# Fitting a minibinder to an ArnR1-like winged helix protein

A lone tryptophan sits among the leucines and isoleucines of a helix near the end of the target, an ArnR1-like winged helix-turn-helix domain-containing protein from Sulfolobaceae. A 63-residue minibinder is modelled against this surface.

Target sequence: MRRNTNPLRCEHVFKLLISLSSSPKAITELQLETRISPAAFYNTVIPSLKELELVEETYEQGKHNSVKRIIKITEKGRKLIETLMEIWSTAIIE

Starting binder: SQARIAELLRRLISDMLPSEFEFAAPLARHLVRSSGEVPPSNLRVIDRKLDEVEAEGERRANQ

Structures and outcomes here are computed rather than measured, so every verdict on binding is a prediction from a modelled interface. Each mutant is made from, and compared with, the reference, meaning the best design so far. All substitutions are in the binder.

## The flanks of the site and the binder's first helix

What follows from aspartate in place of Glu20, in helix 2, with asparagine in place of Val38, in the following loop?

Prediction: The mutant is expected to be a much weaker binder. In the reference, Glu20 forms a salt bridge with target Lys76 and Val38 rests on target Ala91. The mutant has no reliable pose, and this pair alone cannot show which substitution is responsible.

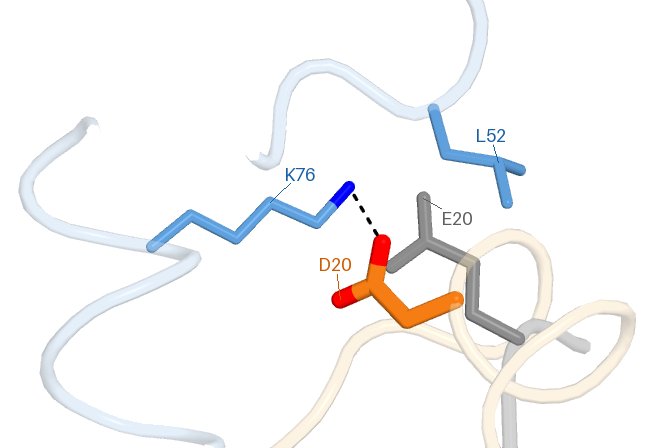
Aspartate (orange) in place of Glu20 (gray), with target Leu52 and Lys76 (blue). In every panel, a dashed line is a polar contact in that particular model; only those that persist from model to model count as bonds in the text.

What about arginine in place of Leu8, in helix 1, with glutamine in place of Ala28, in helix 2?

Prediction: A much weaker binder is expected. Binder Leu8 lies against target Glu86 and Ile87, while Ala28 grazes target Leu84. Polar groups may suit this largely nonpolar patch poorly, but the mutant cannot be placed with confidence and the two effects are not separated.

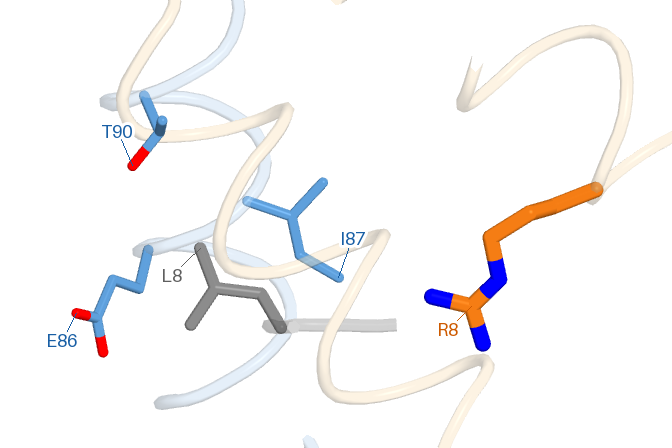
Arginine in place of Leu8, overlaid on the reference pose, with target Glu86, Ile87 and Thr90.

How does the binder fare with phenylalanine in place of both Glu20 and the loop residue Ser35?

Prediction: It is expected to be a weaker binder. Phenylalanine's ring can reproduce neither the salt bridge to target Lys76 nor serine's hydrogen bond to target Trp88. Either loss could matter, and the new pose is uncertain.

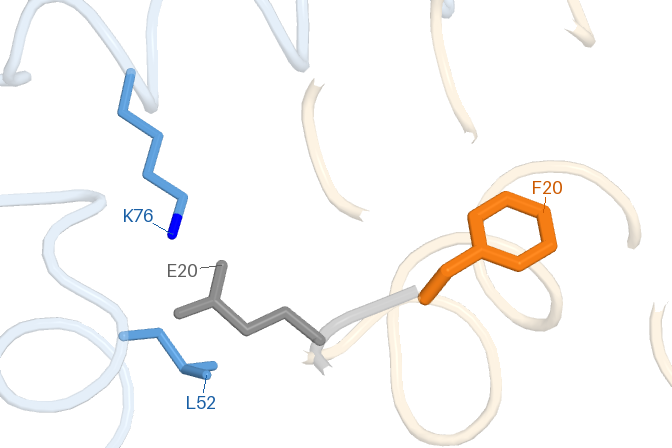
Phenylalanine in place of Glu20, with target Leu52 and Lys76.

What does tryptophan in place of Val38 do?

Prediction: It yields what is expected to be a far weaker binder. No dependable pose emerges, but the space valine occupies against target Ala91 may be too small for a double ring.

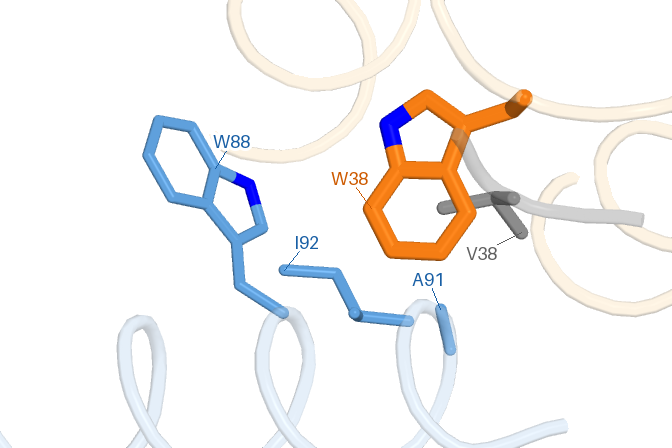
Tryptophan in place of Val38, with target Trp88, Ala91 and Ile92.

And aspartate in place of Leu8?

Prediction: Expect a much weaker binder. Aspartate gives up leucine's nonpolar surface against target Ile87 and would bring a negative charge near target Glu86. Repulsion is plausible, though there is no trustworthy pose to confirm it.

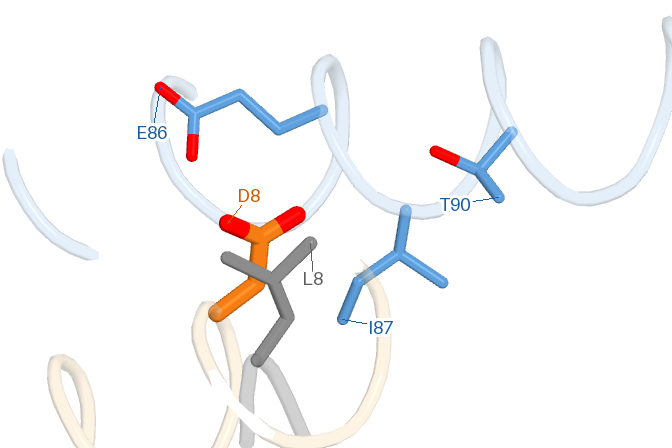
Aspartate in place of Leu8, with target Glu86, Ile87 and Thr90.

What happens with tryptophan in place of the loop residue Pro39?

Prediction: This mutant is expected to be a weaker binder. Proline lies against target Ile92 and Glu94. Tryptophan keeps both, reaches Ile93 and hydrogen-bonds to the target backbone at Ala91 and Ile92. These added contacts do not explain the decline; perhaps proline's rigidity holds the loop in shape.

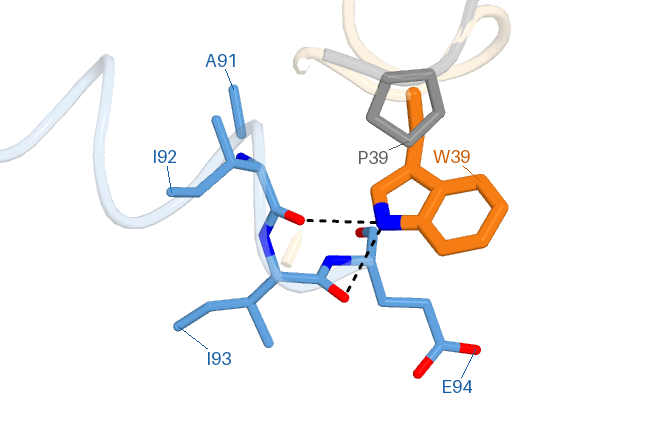
Tryptophan in place of Pro39, with target Ala91, Ile92, Ile93 and Glu94.

How does threonine in place of Leu8 compare?

Prediction: A weaker binder is the expected result. Threonine still meets target Glu86 but misses Ile87. Elsewhere, binder Phe23 gains target Leu80, but binder Arg4 loses its salt bridge to Glu86, and Leu12 and Pro39 lose target Leu84 and Ile92 respectively. The mutants at position 8 together suggest a need for nonpolar bulk.

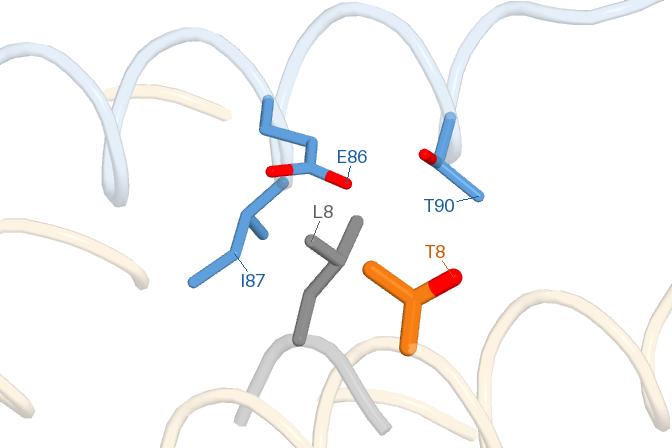
Threonine in place of Leu8, with target Glu86, Ile87 and Thr90.

What does aspartate in place of Glu20 do alone?

Prediction: Binding is expected to stay about the same, and Glu20 is retained. The shorter acid still pairs with target Lys76. This points to asparagine at position 38 as the likely problem in the first mutant.

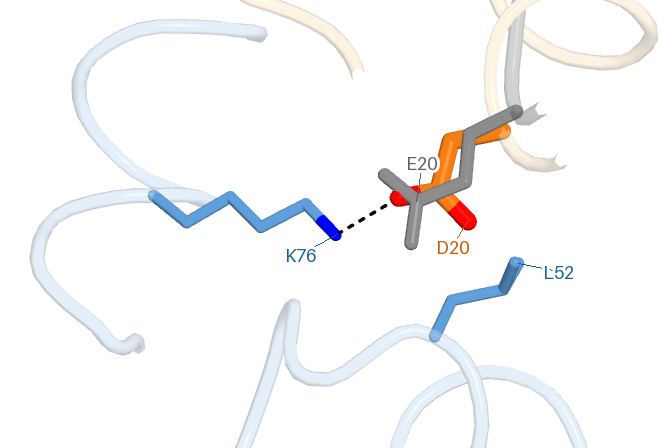
Aspartate in place of Glu20, beside target Leu52 and Lys76.

## Along the target's hydrophobic face

What comes of isoleucine in place of Leu9, in helix 1?

Prediction: The mutant is expected to be a much stronger binder and becomes the reference, carrying Ile9 forward. Leucine packs against target Ile87, whereas isoleucine only brushes it, so the contacts do not account for the gain. The new shape might fit better among the binder's own helices.

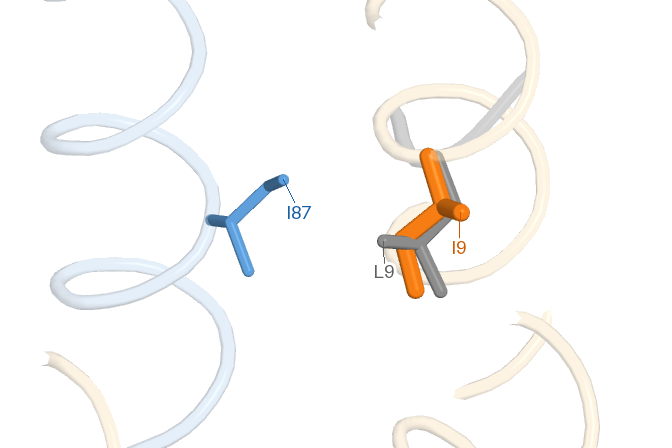
Isoleucine in place of Leu9, with target Ile87.

What about lysine in place of Val38?

Prediction: A far weaker binder is expected. In this reference valine touches target Ala91 and Ile92, while the mutant finds no convincing pose. Taken with asparagine and tryptophan, lysine suggests that this position needs to be both compact and nonpolar.

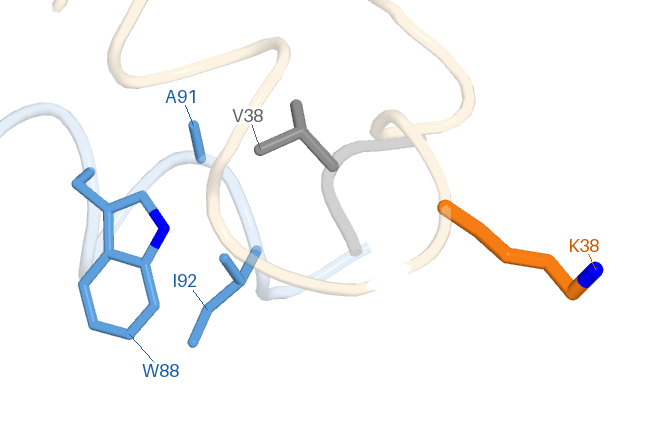
Lysine in place of Val38, overlaid on the reference pose, with target Trp88, Ala91 and Ile92.

How does helix 1 respond to isoleucine in place of Leu12?

Prediction: The result is expected to be a weaker binder. The side chain keeps target Thr83 but trades Leu84 for Ile87. Binder Leu8 gains target Thr83 and Glu20 gains target Leu52, apparently without compensating. Branching nearer the backbone may deny isoleucine the reach to Leu84.

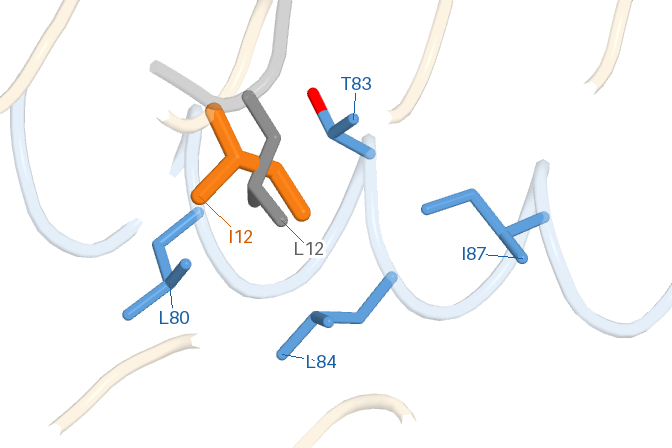
Isoleucine in place of Leu12, with target Leu80, Thr83, Leu84 and Ile87.

What is the effect of serine in place of Leu27, in helix 2?

Prediction: Expect a much weaker binder. Leucine spans target Cys10, Val13, Phe14 and Leu84, linking two helical stretches. Small, polar serine probably leaves that hydrophobic hollow unfilled, although its pose is unresolved.

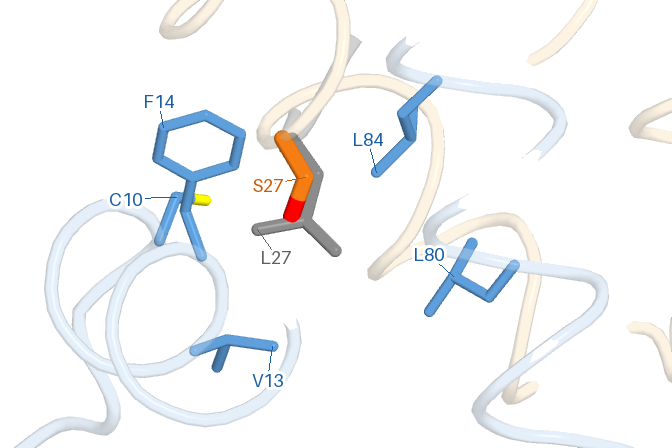
Serine in place of Leu27, with target Cys10, Val13, Phe14, Leu80 and Leu84.

And serine in place of Leu12?

Prediction: This too is expected to be a much weaker binder. Leucine covers target Thr83 and Leu84, and the mutant has no reliable placement. The penalty exceeds isoleucine's, suggesting that nonpolar bulk matters most here and exact shape refines the fit.

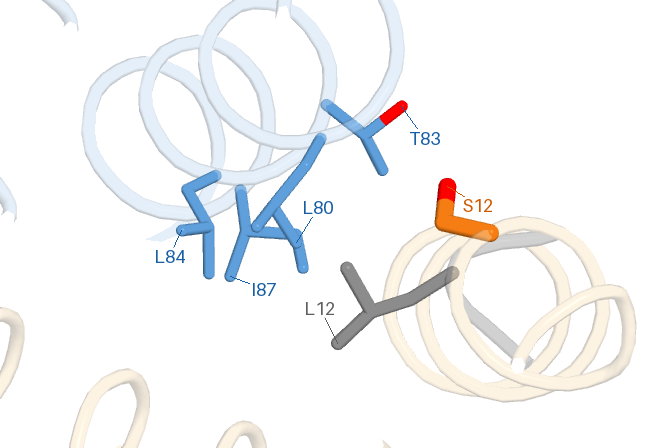
Serine in place of Leu12, overlaid on the reference pose, with target Leu80, Thr83, Leu84 and Ile87.

How does lysine in place of Arg11, in helix 1, compare?

Prediction: A comparable binder is expected, so the reference stands. Arginine forms a salt bridge with target Glu86, while lysine only skims Thr83 and Glu86. That bridge seems to contribute little, as is common where water competes for the charges.

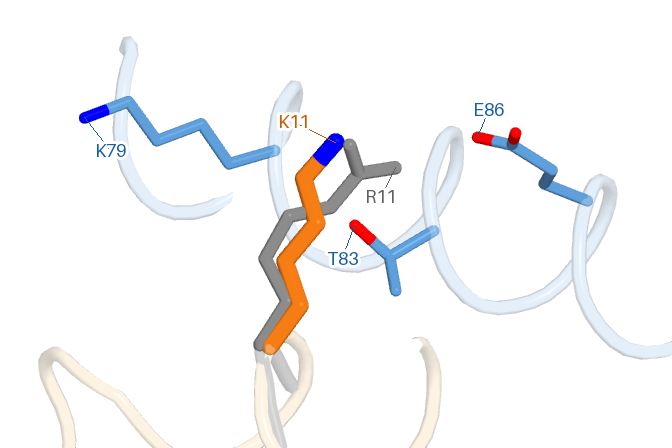
Lysine in place of Arg11, with target Lys79, Thr83 and Glu86.

## Around the binder's second helix

What follows from leucine in place of Ala28 together with phenylalanine in place of Val45, in helix 3?

Prediction: This mutant is expected to be a stronger binder, and both substitutions enter the reference. Where alanine hardly reaches target Leu84, leucine packs against Leu84 and Ile87. Position 45 makes no consistent target contact before or after. Fuller hydrophobic packing at 28 is a plausible reason, but neither substitution is tested alone.

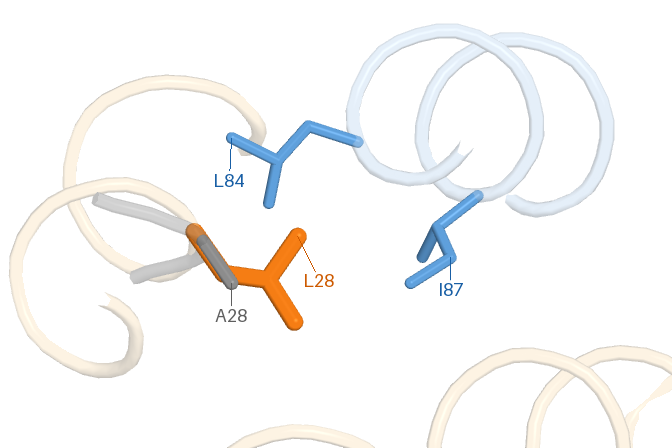
Leucine in place of Ala28, with target Leu84 and Ile87.

What does tyrosine in place of Val32 do?

Prediction: A far weaker binder is expected. Both side chains make only glancing contact with target Trp88, and binder Ser35 gains packing against that ring. The contacts leave the loss unexplained, though tyrosine might crowd the binder's own fold.

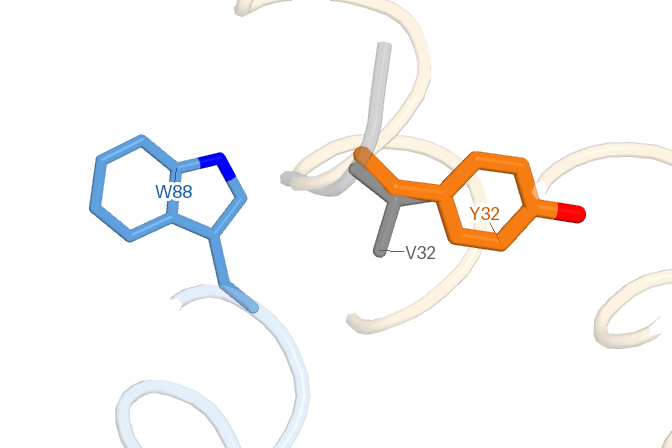
Tyrosine in place of Val32, with target Trp88.

What happens with alanine in place of Pro26?

Prediction: The mutant is expected to be a much stronger binder and becomes the reference. Either residue only brushes target Cys10, but in helix 1, Arg11 now packs against target Thr83, Leu12 reaches target Leu80, and Ser14 hydrogen-bonds to target Lys79. Alanine supplies the backbone NH that proline lacks, so a more regular helix 2 may let its neighbour sit better.

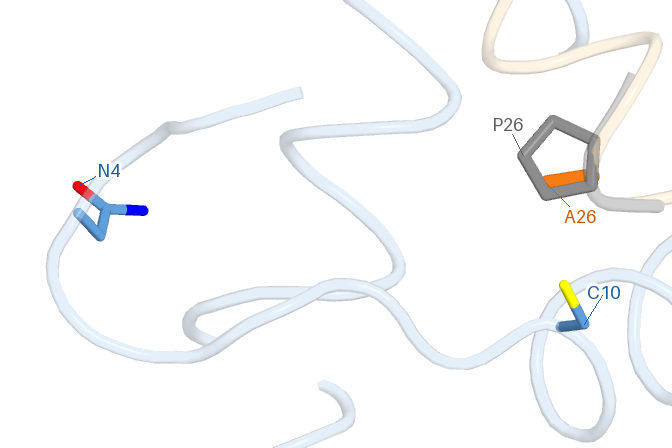
Alanine in place of Pro26, with target Asn4 and Cys10.

## The whole interface

The best design overall carries Ile9, Ala26, Leu28 and Phe45. Its interface is modelled with confidence, and it is expected to be a much stronger binder than the start.

Final binder: SQARIAELIRRLISDMLPSEFEFAAALLRHLVRSSGEVPPSNLRFIDRKLDEVEAEGERRANQ

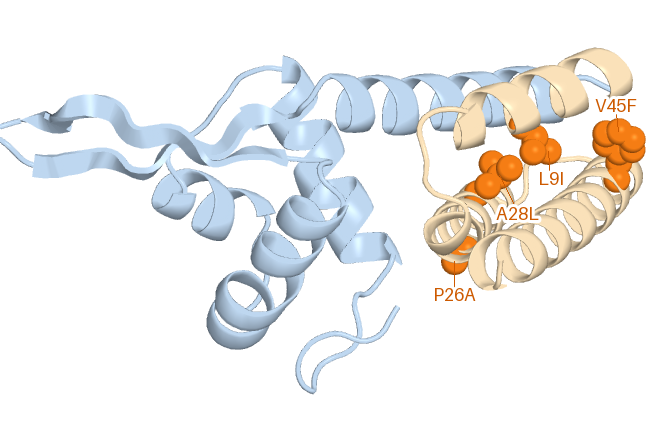
The final complex, with the target pale blue, the binder pale orange and side chains that differ from the start as orange spheres.

The predictions favor a leucine-rich centre. Binder Leu8, Leu12 and Leu28 cover the target helix around Leu84 and Ile87, while Leu27 links it to target Val13 and Phe14. Binder Phe23, His30 and Leu31 extend this packing, though no mutant tests them. At the flanks, the favored residues are a compact, nonpolar Val38 against target Ala91, proline at 39, and probably either acid at 20 facing target Lys76. Position 11 accepts arginine or lysine.

Positions with little target contact also count, with isoleucine preferred at 9, alanine at 26 and valine at 32. The predictions argue against polar or charged side chains at binder positions 8, 12, 27 and 38, isoleucine at 12, and large aromatic rings at 32, 38 and 39, even where such a ring adds contacts.